# Side-chain swaps in a nanobody against Bartonella YjbR

The target is the YjbR protein from Bartonella, and the binder is a nanobody, a single antibody domain with three binding loops, CDR1 to CDR3.

Target sequence: MDRADLKKELLNRFDSFASEHPDGHQKKKMNRYFVRGSGLCFAFEKNDGRAHIVDDVAAHIWCPMKVAAYVEGVKKKPYPASRLWTKTNASGKKLYGRHSGLKATKELRDIDLIRFTPLTLDEAERVIEGLKKAAEHKIT

Starting nanobody: QLQLVESGGGLVQAGGSMRLSCAASGTIEYFLVGWHRQAPGKQRELVAKILLFVTIYDDSVKGRFTISRDNTKNTVYLQMNSLKVEDTAVYYCAAHDFYFGDHVYWGQGTQVTVSS

A model of the two together, with the target as the first chain:
């Protein structure tokens, strides 16, 4: 399954359990979702890199960090909130430090995130099940 | 190459308390760190795990055990209260590095024996 086919399948799978964020998707770059019946927000990068002169972008799923506790065997990268606004551009202006679609999404903007990069449908399903489990887990 | 060293095990009476420590040779701030246990003749099982502030417990220890961490000491703790004979096992610390290689590091284990 190539990268484009995987992304297409992910979009179909997200619709089965998640709803579009009230502020809508962010053009062709990033879709934003809530798991239905919960406050769990996540985002999906759907561009394939060449369309935007950006990093080569695989199927990247941005989740609140707690989702990582429920997902095994999938490439992941932590994005802690403590690293936000720590880099500067050439003119000395501090940079947000993440994808601009996340900056525009209040539920994801300022929290610890984990970015999953599934390479197969099986790995993608593991992330989806982790999202569902994390949405069911209530902090008490 | 991350090294994990468990300590704090020993003999304790039922109803007692004990704190286990897992000291890492480097930063584990963004690792998924867990305590596992293995009783004689049984398979190793998850007891508790922590990632940042998220904690997950096996149902058999909920309300009795607490996992916590001190990132300034690269150490994860397991506070065990209201201990039962059934908690007797070798306790292992495991740290899962998500960032590169998806590798799991294990400690040598520490014995916990709960006497009636």
């Amino acid at each position: 399954m190539d990268r484009a086919d995987l992304k297409k399948e992910l979009l179909n799978r997200f619709d089965s359990f998640a709803s579009e964020h009230p502020d809508g998707h962010q053009k062709k770059k990033m879709n934003r979702y809530f798991v239905r019946g919960s406050g769990l927000c996540f985002a999906f990068e759907k561009n394939d890199g060449r369309a935007h002169i950006v990093d080569d972008v695989a199927a990247h799923i941005w989740c609140p960090m707690k989702v990582a506790a429920y997902v095994e065997g999938v490439k992941k990268k932590p994005y802690p909130a403590s690293r936000l606004w720590t880099k500067t551009n050439a003119s000395g202006k501090k940079l947000y430090g993440r994808h601009s679609g996340l900056k525009a999404t209040k539920e994801l903007r300022d929290i610890d995130l984990i970015r999953f990069t599934p390479l197969t449908l099986d790995e993608a399903e593991r992330v989806i099940e982790g999202l569902k489990k994390a949405a069911e887990h209530k902090i008490t | 190459q991350l090294q994990l060293v468990e300590s704090g095990g020993g003999l304790v009476q039922a109803g007692g308390s004990m704190r286990l420590s897992c000291a890492a040779s480097g930063t584990i701030e963004y690792f998924l760190v867990g305590w596992h246990r293995q009783a004689p003749g049984k398979q190793r099982e998850l007891v508790a795990k922590i990632l940042l502030f998220v904690t997950i417990y096996d149902d058999s220890v909920k309300g009795r055990f607490t996992i916590s961490r001190d990132n300034t000491k690269n150490t994860v703790y397991l506070q065990m209260n209201s201990l039962k004979v059934e908690d007797t096992a070798v306790y292992y610390c495991a740290a899962h590095d998500f960032y590169f290689g998806d590798h799991v590091y294990w400690g040598q284990g520490t014995q916990v024996t709960v006497s009636s």

Residues are numbered sequentially along each chain, with no antibody numbering scheme. The site on YjbR takes in Met65, Lys66, Ala68, Ala69, Tyr70 and Ser82 in helices, Lys76, Pro78 and Ile114 in strands, and Glu72, Pro80, Asp112 and Ile139 in loops. Every structure and every change in binding here comes from a prediction, not a measurement.

At the start, the nanobody's Tyr30 in CDR1 rests on target Pro80 and hydrogen bonds to Ser82. CDR2 covers the target's helical stretch from Met65 to Tyr70 with Leu51, Leu52, Val54 and Ile56, while its Lys49 hydrogen bonds to the backbone of target Ala69. In CDR3, Phe98 lies against target Lys76 and Tyr99 against target Pro78.

1. In silico, Val54Trp should lower affinity for the target. In the starting design this CDR2 valine sits against target Lys66, whereas the tryptophan cannot be placed with confidence. A large indole may be too much for a spot that holds a small branched side chain, though that is only an inference. The starting design remains the running best.

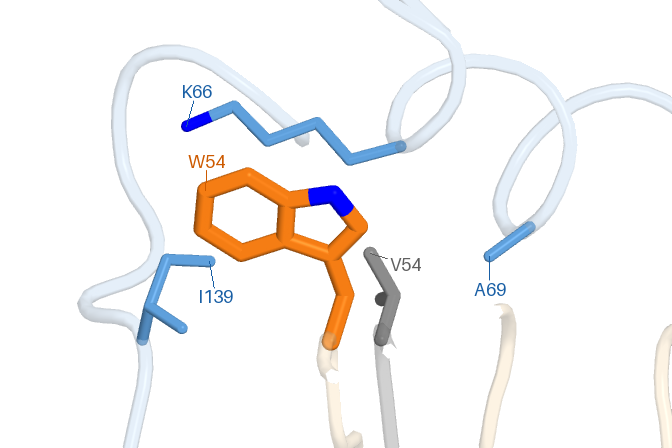
Val54Trp is shown with the old side chain in gray, the new one in orange, and target Lys66, Ala69 and Ile139 in blue. These views use one predicted model apiece and draw its polar contacts as dashes; the text follows the consensus of the predictions, so the two can differ.

2. For Phe98Tyr, the computed result is weaker binding. The CDR3 phenylalanine leans on target Lys76, and the position of the tyrosine is uncertain. The swap adds only a hydroxyl, which could be costly if it is shielded from water without a hydrogen-bond partner. Phe98 stays.

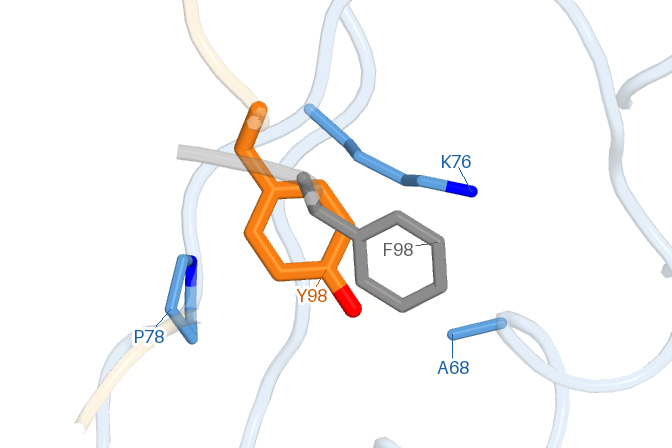
Phe98Tyr is shown with target Ala68, Lys76 and Pro78.

3. From what the model says, Tyr99Ala likely enhances binding by a large margin. Alanine keeps the contact that tyrosine makes with target Pro78, and new contacts appear elsewhere: binder Tyr30 reaches target Met65, and binder Phe98 reaches target Ala68. Removing the bulky ring from CDR3 plausibly lets these other aromatics settle closer to the surface. This design becomes the running best.

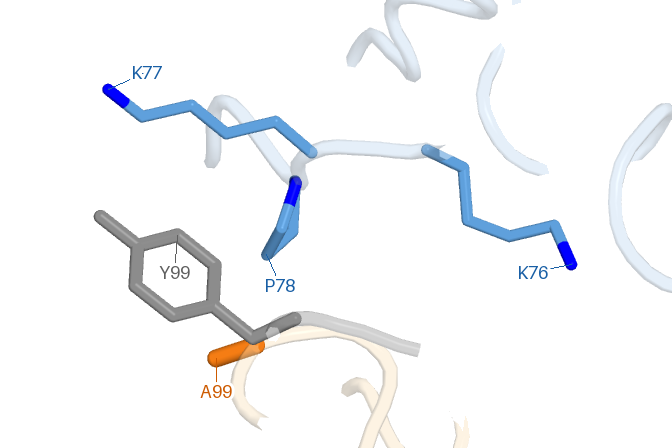
Tyr99Ala is shown beside target Lys76, Lys77 and Pro78.

4. The Phe53Trp variant, modelled in complex with the target, is seemingly a weaker binder. Either ring at this CDR2 position touches target Ile139, but with tryptophan, binder Ala99 comes away from target Pro78. The extra bulk finds no new partner and may shift how the whole nanobody sits. The swap is dropped.

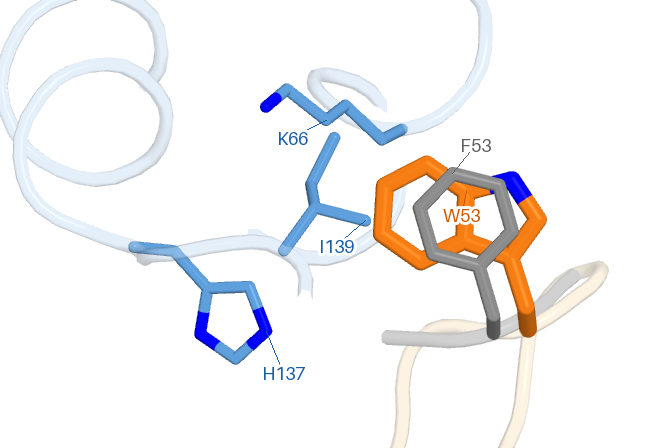
Phe53Trp is shown with target Lys66, His137 and Ile139.

5. Relative to the running best, Leu52Asn is predicted to bind worse. Asparagine still meets target Met65, as the CDR2 leucine does. However, binder Tyr30 loses both its contact with that methionine and a hydrogen bond to target Asp112, and binder Phe98 leaves target Ile114. A polar amide is probably a poorer neighbour for methionine, loosening the packing around it. Leu52 is kept.

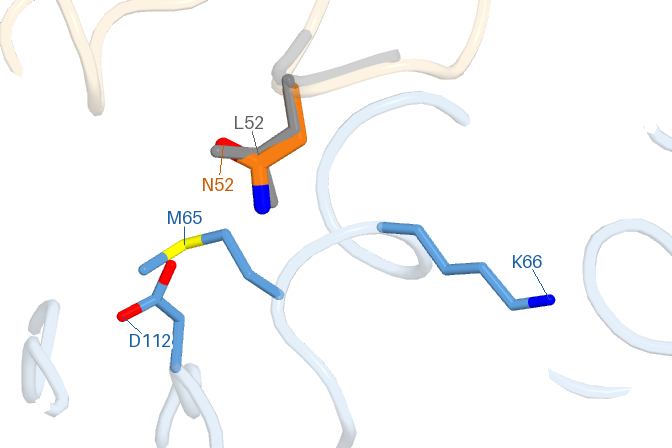
Leu52Asn is shown with target Met65, Lys66 and Asp112.

6. In silico, Phe100Arg should raise affinity substantially. Neither side chain at this CDR3 position holds a consistent contact with the target, so the contacts do not explain the gain. Arginine may be more comfortable facing solvent, or may favor a useful loop shape, but both ideas are conjecture. The running best now carries Tyr99Ala + Phe100Arg.

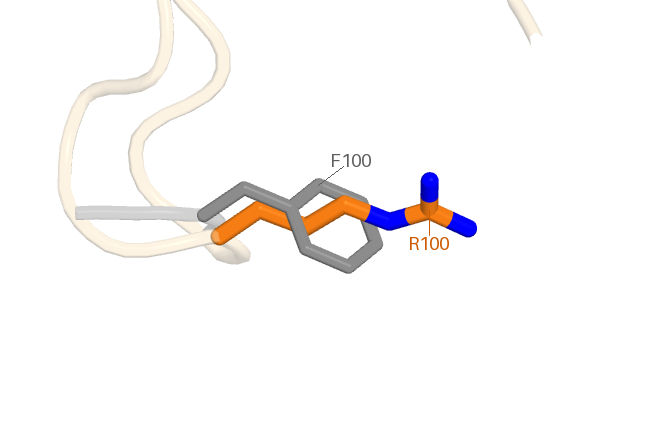
Phe100Arg is shown with no target residue near enough to be drawn.

7. For Phe98Leu, the computation gives much weaker binding. In the running best, the phenylalanine spans target Ala68, Lys76, Pro78 and Ile114, tying the helical and strand parts of the site together. Leucine retains only Ala68, and a salt bridge from binder Asp102 to target Lys76 also disappears. The broad, flat ring seems to cover this patch in a way that leucine cannot, and it stays.

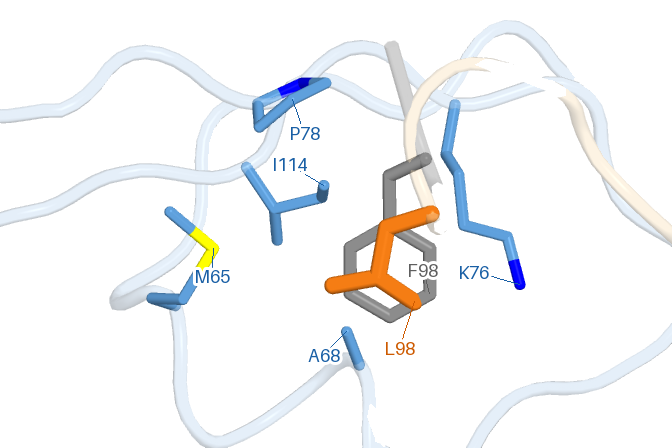
Phe98Leu is shown among target Met65, Ala68, Lys76, Pro78 and Ile114.

8. Going by the model, Tyr30Val likely diminishes binding a great deal. The CDR1 tyrosine lies against target Met65, Pro80 and Asp112, and hydrogen bonds to that aspartate. Valine merely grazes Pro80, presumably being too short to reach across the patch. A new contact between binder Val54 and target His137 does not make up the difference, and the running best stands.

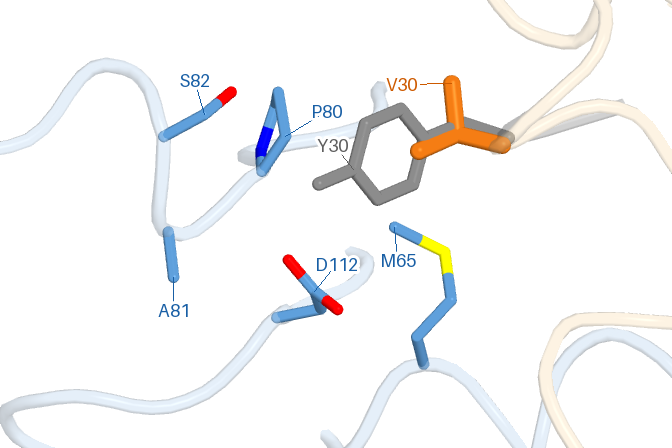
Tyr30Val is shown with target Met65, Pro80, Ser82 and Asp112.

9. Modelled with the target, the Tyr30Lys variant looks like a far weaker binder. Where tyrosine has defined contacts with target Met65, Pro80 and Asp112, lysine has no reliable placement. One could imagine it pairing with the aspartate, but nothing in the model supports that. Length and a complementary charge apparently cannot replace a rigid ring, so Tyr30 is retained.

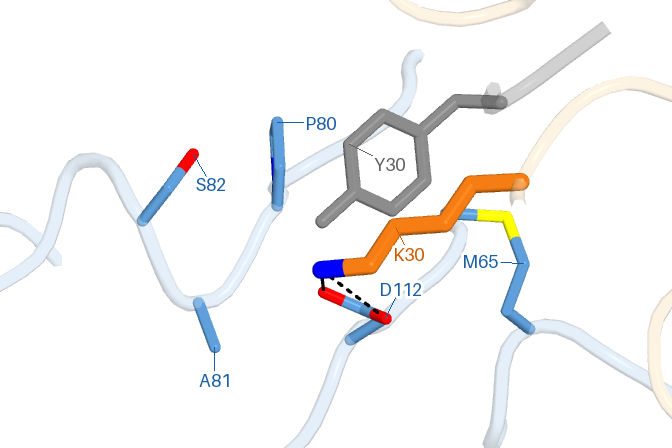
Tyr30Lys is shown beside target Met65, Pro80, Ser82 and Asp112.

10. Compared with the running best, Phe53Leu is predicted to bind about the same. Leucine takes over the phenylalanine's contact with target Ile139, which suggests that an aromatic ring brings nothing special at this position. With no clear gain, the swap is not carried forward.

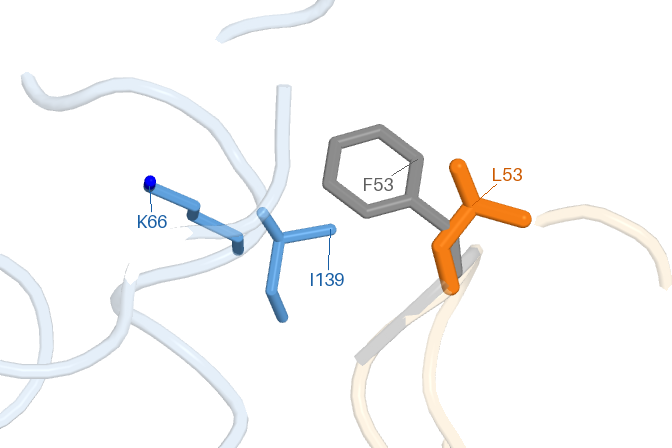
Phe53Leu is shown with target Lys66 and Ile139.

11. In silico, Phe53Asp should raise affinity for the target. The side chain gives up its nonpolar contact with target Ile139 and forms a salt bridge with target Lys66. Binder Leu52 now also lies against that lysine, although binder Tyr30 loses its hydrogen bond to target Asp112. Lysine offers both a charged tip and a hydrocarbon stem, and engaging the two appears to be worth more than touching the isoleucine. Phe53Asp joins the running best.

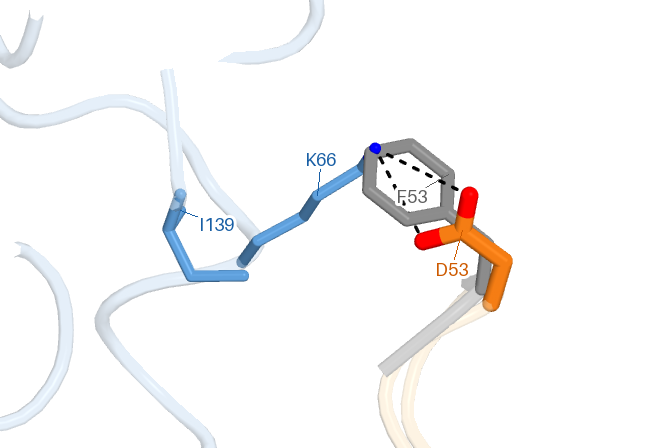
Phe53Asp is shown with target Lys66 and Ile139.

12. The computed outcome for Tyr30Met is weaker binding. Of the tyrosine's target partners, methionine keeps Asp112 and lets go of Met65 and Pro80. Binder Leu51 and Phe98 pick up target Met65, but binder Leu52 and Asp53 both lose their hold on target Lys66. A flexible nonpolar chain seems only a partial substitute for the ring, with effects that spread into CDR2. The tyrosine stays.

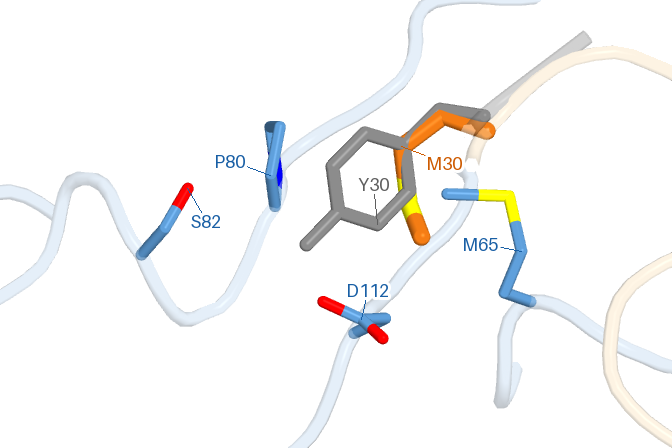
Tyr30Met is shown with target Met65, Pro80, Ser82 and Asp112.

13. From what the model says, Phe98Leu, now made alongside Asp53, likely diminishes binding. This time leucine touches target Met65, Pro78 and Ile114, but misses the phenylalanine's contacts with Ala68 and Lys76. The salt bridge from binder Asp102 to target Lys76 is lost again, and binder Leu51 and Leu52 slip off target Lys66. Since that bridge breaks in both backgrounds, the ring may help hold Lys76 in place for it. The running best is unchanged.

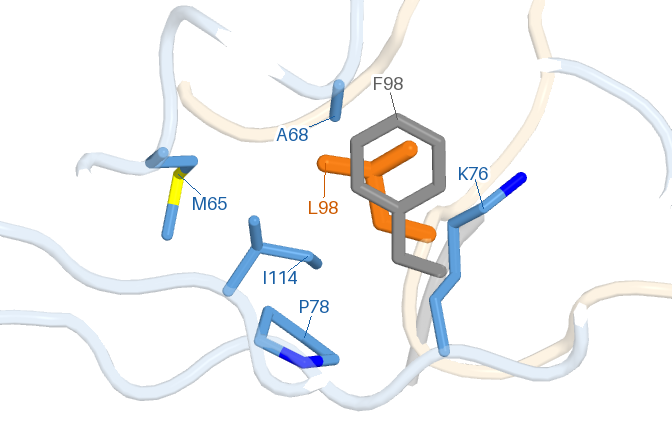
Phe98Leu is shown with target Met65, Ala68, Lys76, Pro78 and Ile114.

14. The Asp102Thr variant, modelled in the complex, is seemingly a much weaker binder. The CDR3 aspartate pairs with target Lys76, while the neutral threonine finds no lasting partner. Binder Leu51, Leu52 and Asp53 also disengage from target Lys66, and regaining the hydrogen bond from binder Tyr30 to target Asp112 does not compensate. The charge pair probably helps anchor the whole binding arrangement, and Asp102 is kept.

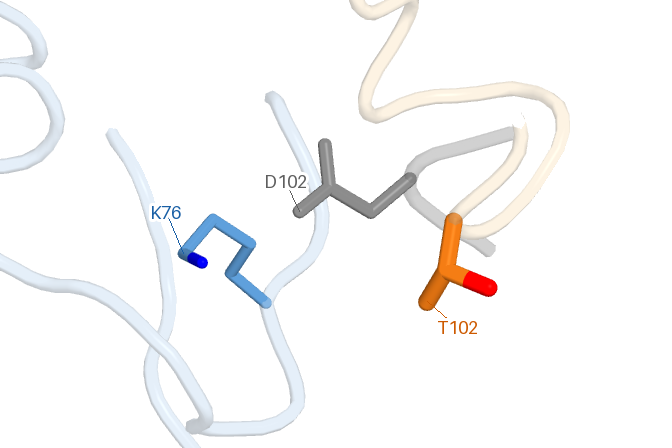
Asp102Thr is shown beside target Lys76.

15. Relative to the running best, Tyr30Asn is expected to bind far worse. Asparagine touches target Met65 but loses the tyrosine's contacts with Pro80 and Asp112. Binder Leu51 gains target Met65, while binder Leu52 and Asp53 again part from target Lys66. A small amide can form hydrogen bonds, but it presumably lacks the reach and surface that this patch needs. The swap is set aside.

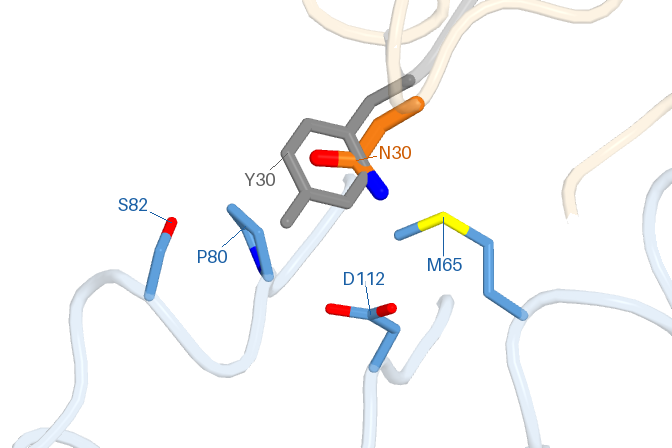
Tyr30Asn is shown with target Met65, Pro80, Ser82 and Asp112.

The best overall is design 11, carrying Phe53Asp + Tyr99Ala + Phe100Arg. It is predicted to bind far better than the starting nanobody, and its interface is modelled with confidence.

Final nanobody: QLQLVESGGGLVQAGGSMRLSCAASGTIEYFLVGWHRQAPGKQRELVAKILLDVTIYDDSVKGRFTISRDNTKNTVYLQMNSLKVEDTAVYYCAAHDFARGDHVYWGQGTQVTVSS

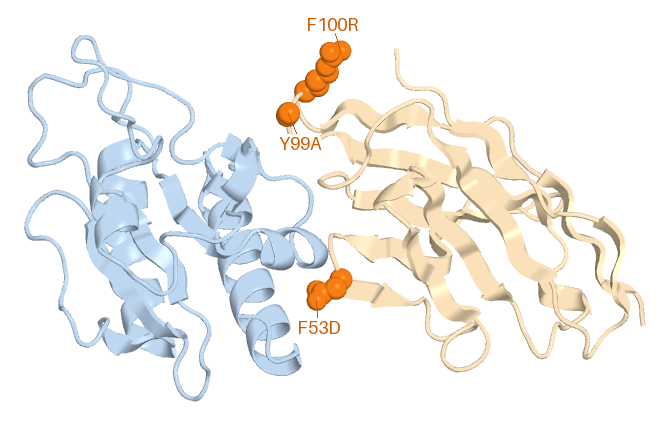
The whole final complex is shown with the target in pale blue, the nanobody in pale orange, and the side chains of Phe53Asp + Tyr99Ala + Phe100Arg as orange spheres.

Against this target, the predictions favor aromatic rings on the nonpolar patches and acidic partners for the lysines. Binder position 30 does best with tyrosine, spread over target Met65, Pro80 and Asp112. Its packing seems to matter more than its hydrogen bond, which the best design lacks. Binder position 98 does best with phenylalanine, across target Ala68, Lys76, Pro78 and Ile114. Aspartates at binder positions 53 and 102 meet target Lys66 and Lys76, respectively.

Around these, the favored design lays the aliphatic Leu51, Leu52, Val54 and Ile56 along the target helix, while its Lys49 engages target Glu72 and the backbone of Ala69. Binder positions 49, 51 and 56 are never varied, so their preferences are untested. In CDR3, the predictions prefer a small alanine at 99 and, for reasons the contacts leave open, arginine over phenylalanine at 100. They argue against tryptophan at 53 or 54, a polar amide at 52, an added hydroxyl at 98, giving up the ring at 30 or 98, and removing the negative charge at 102.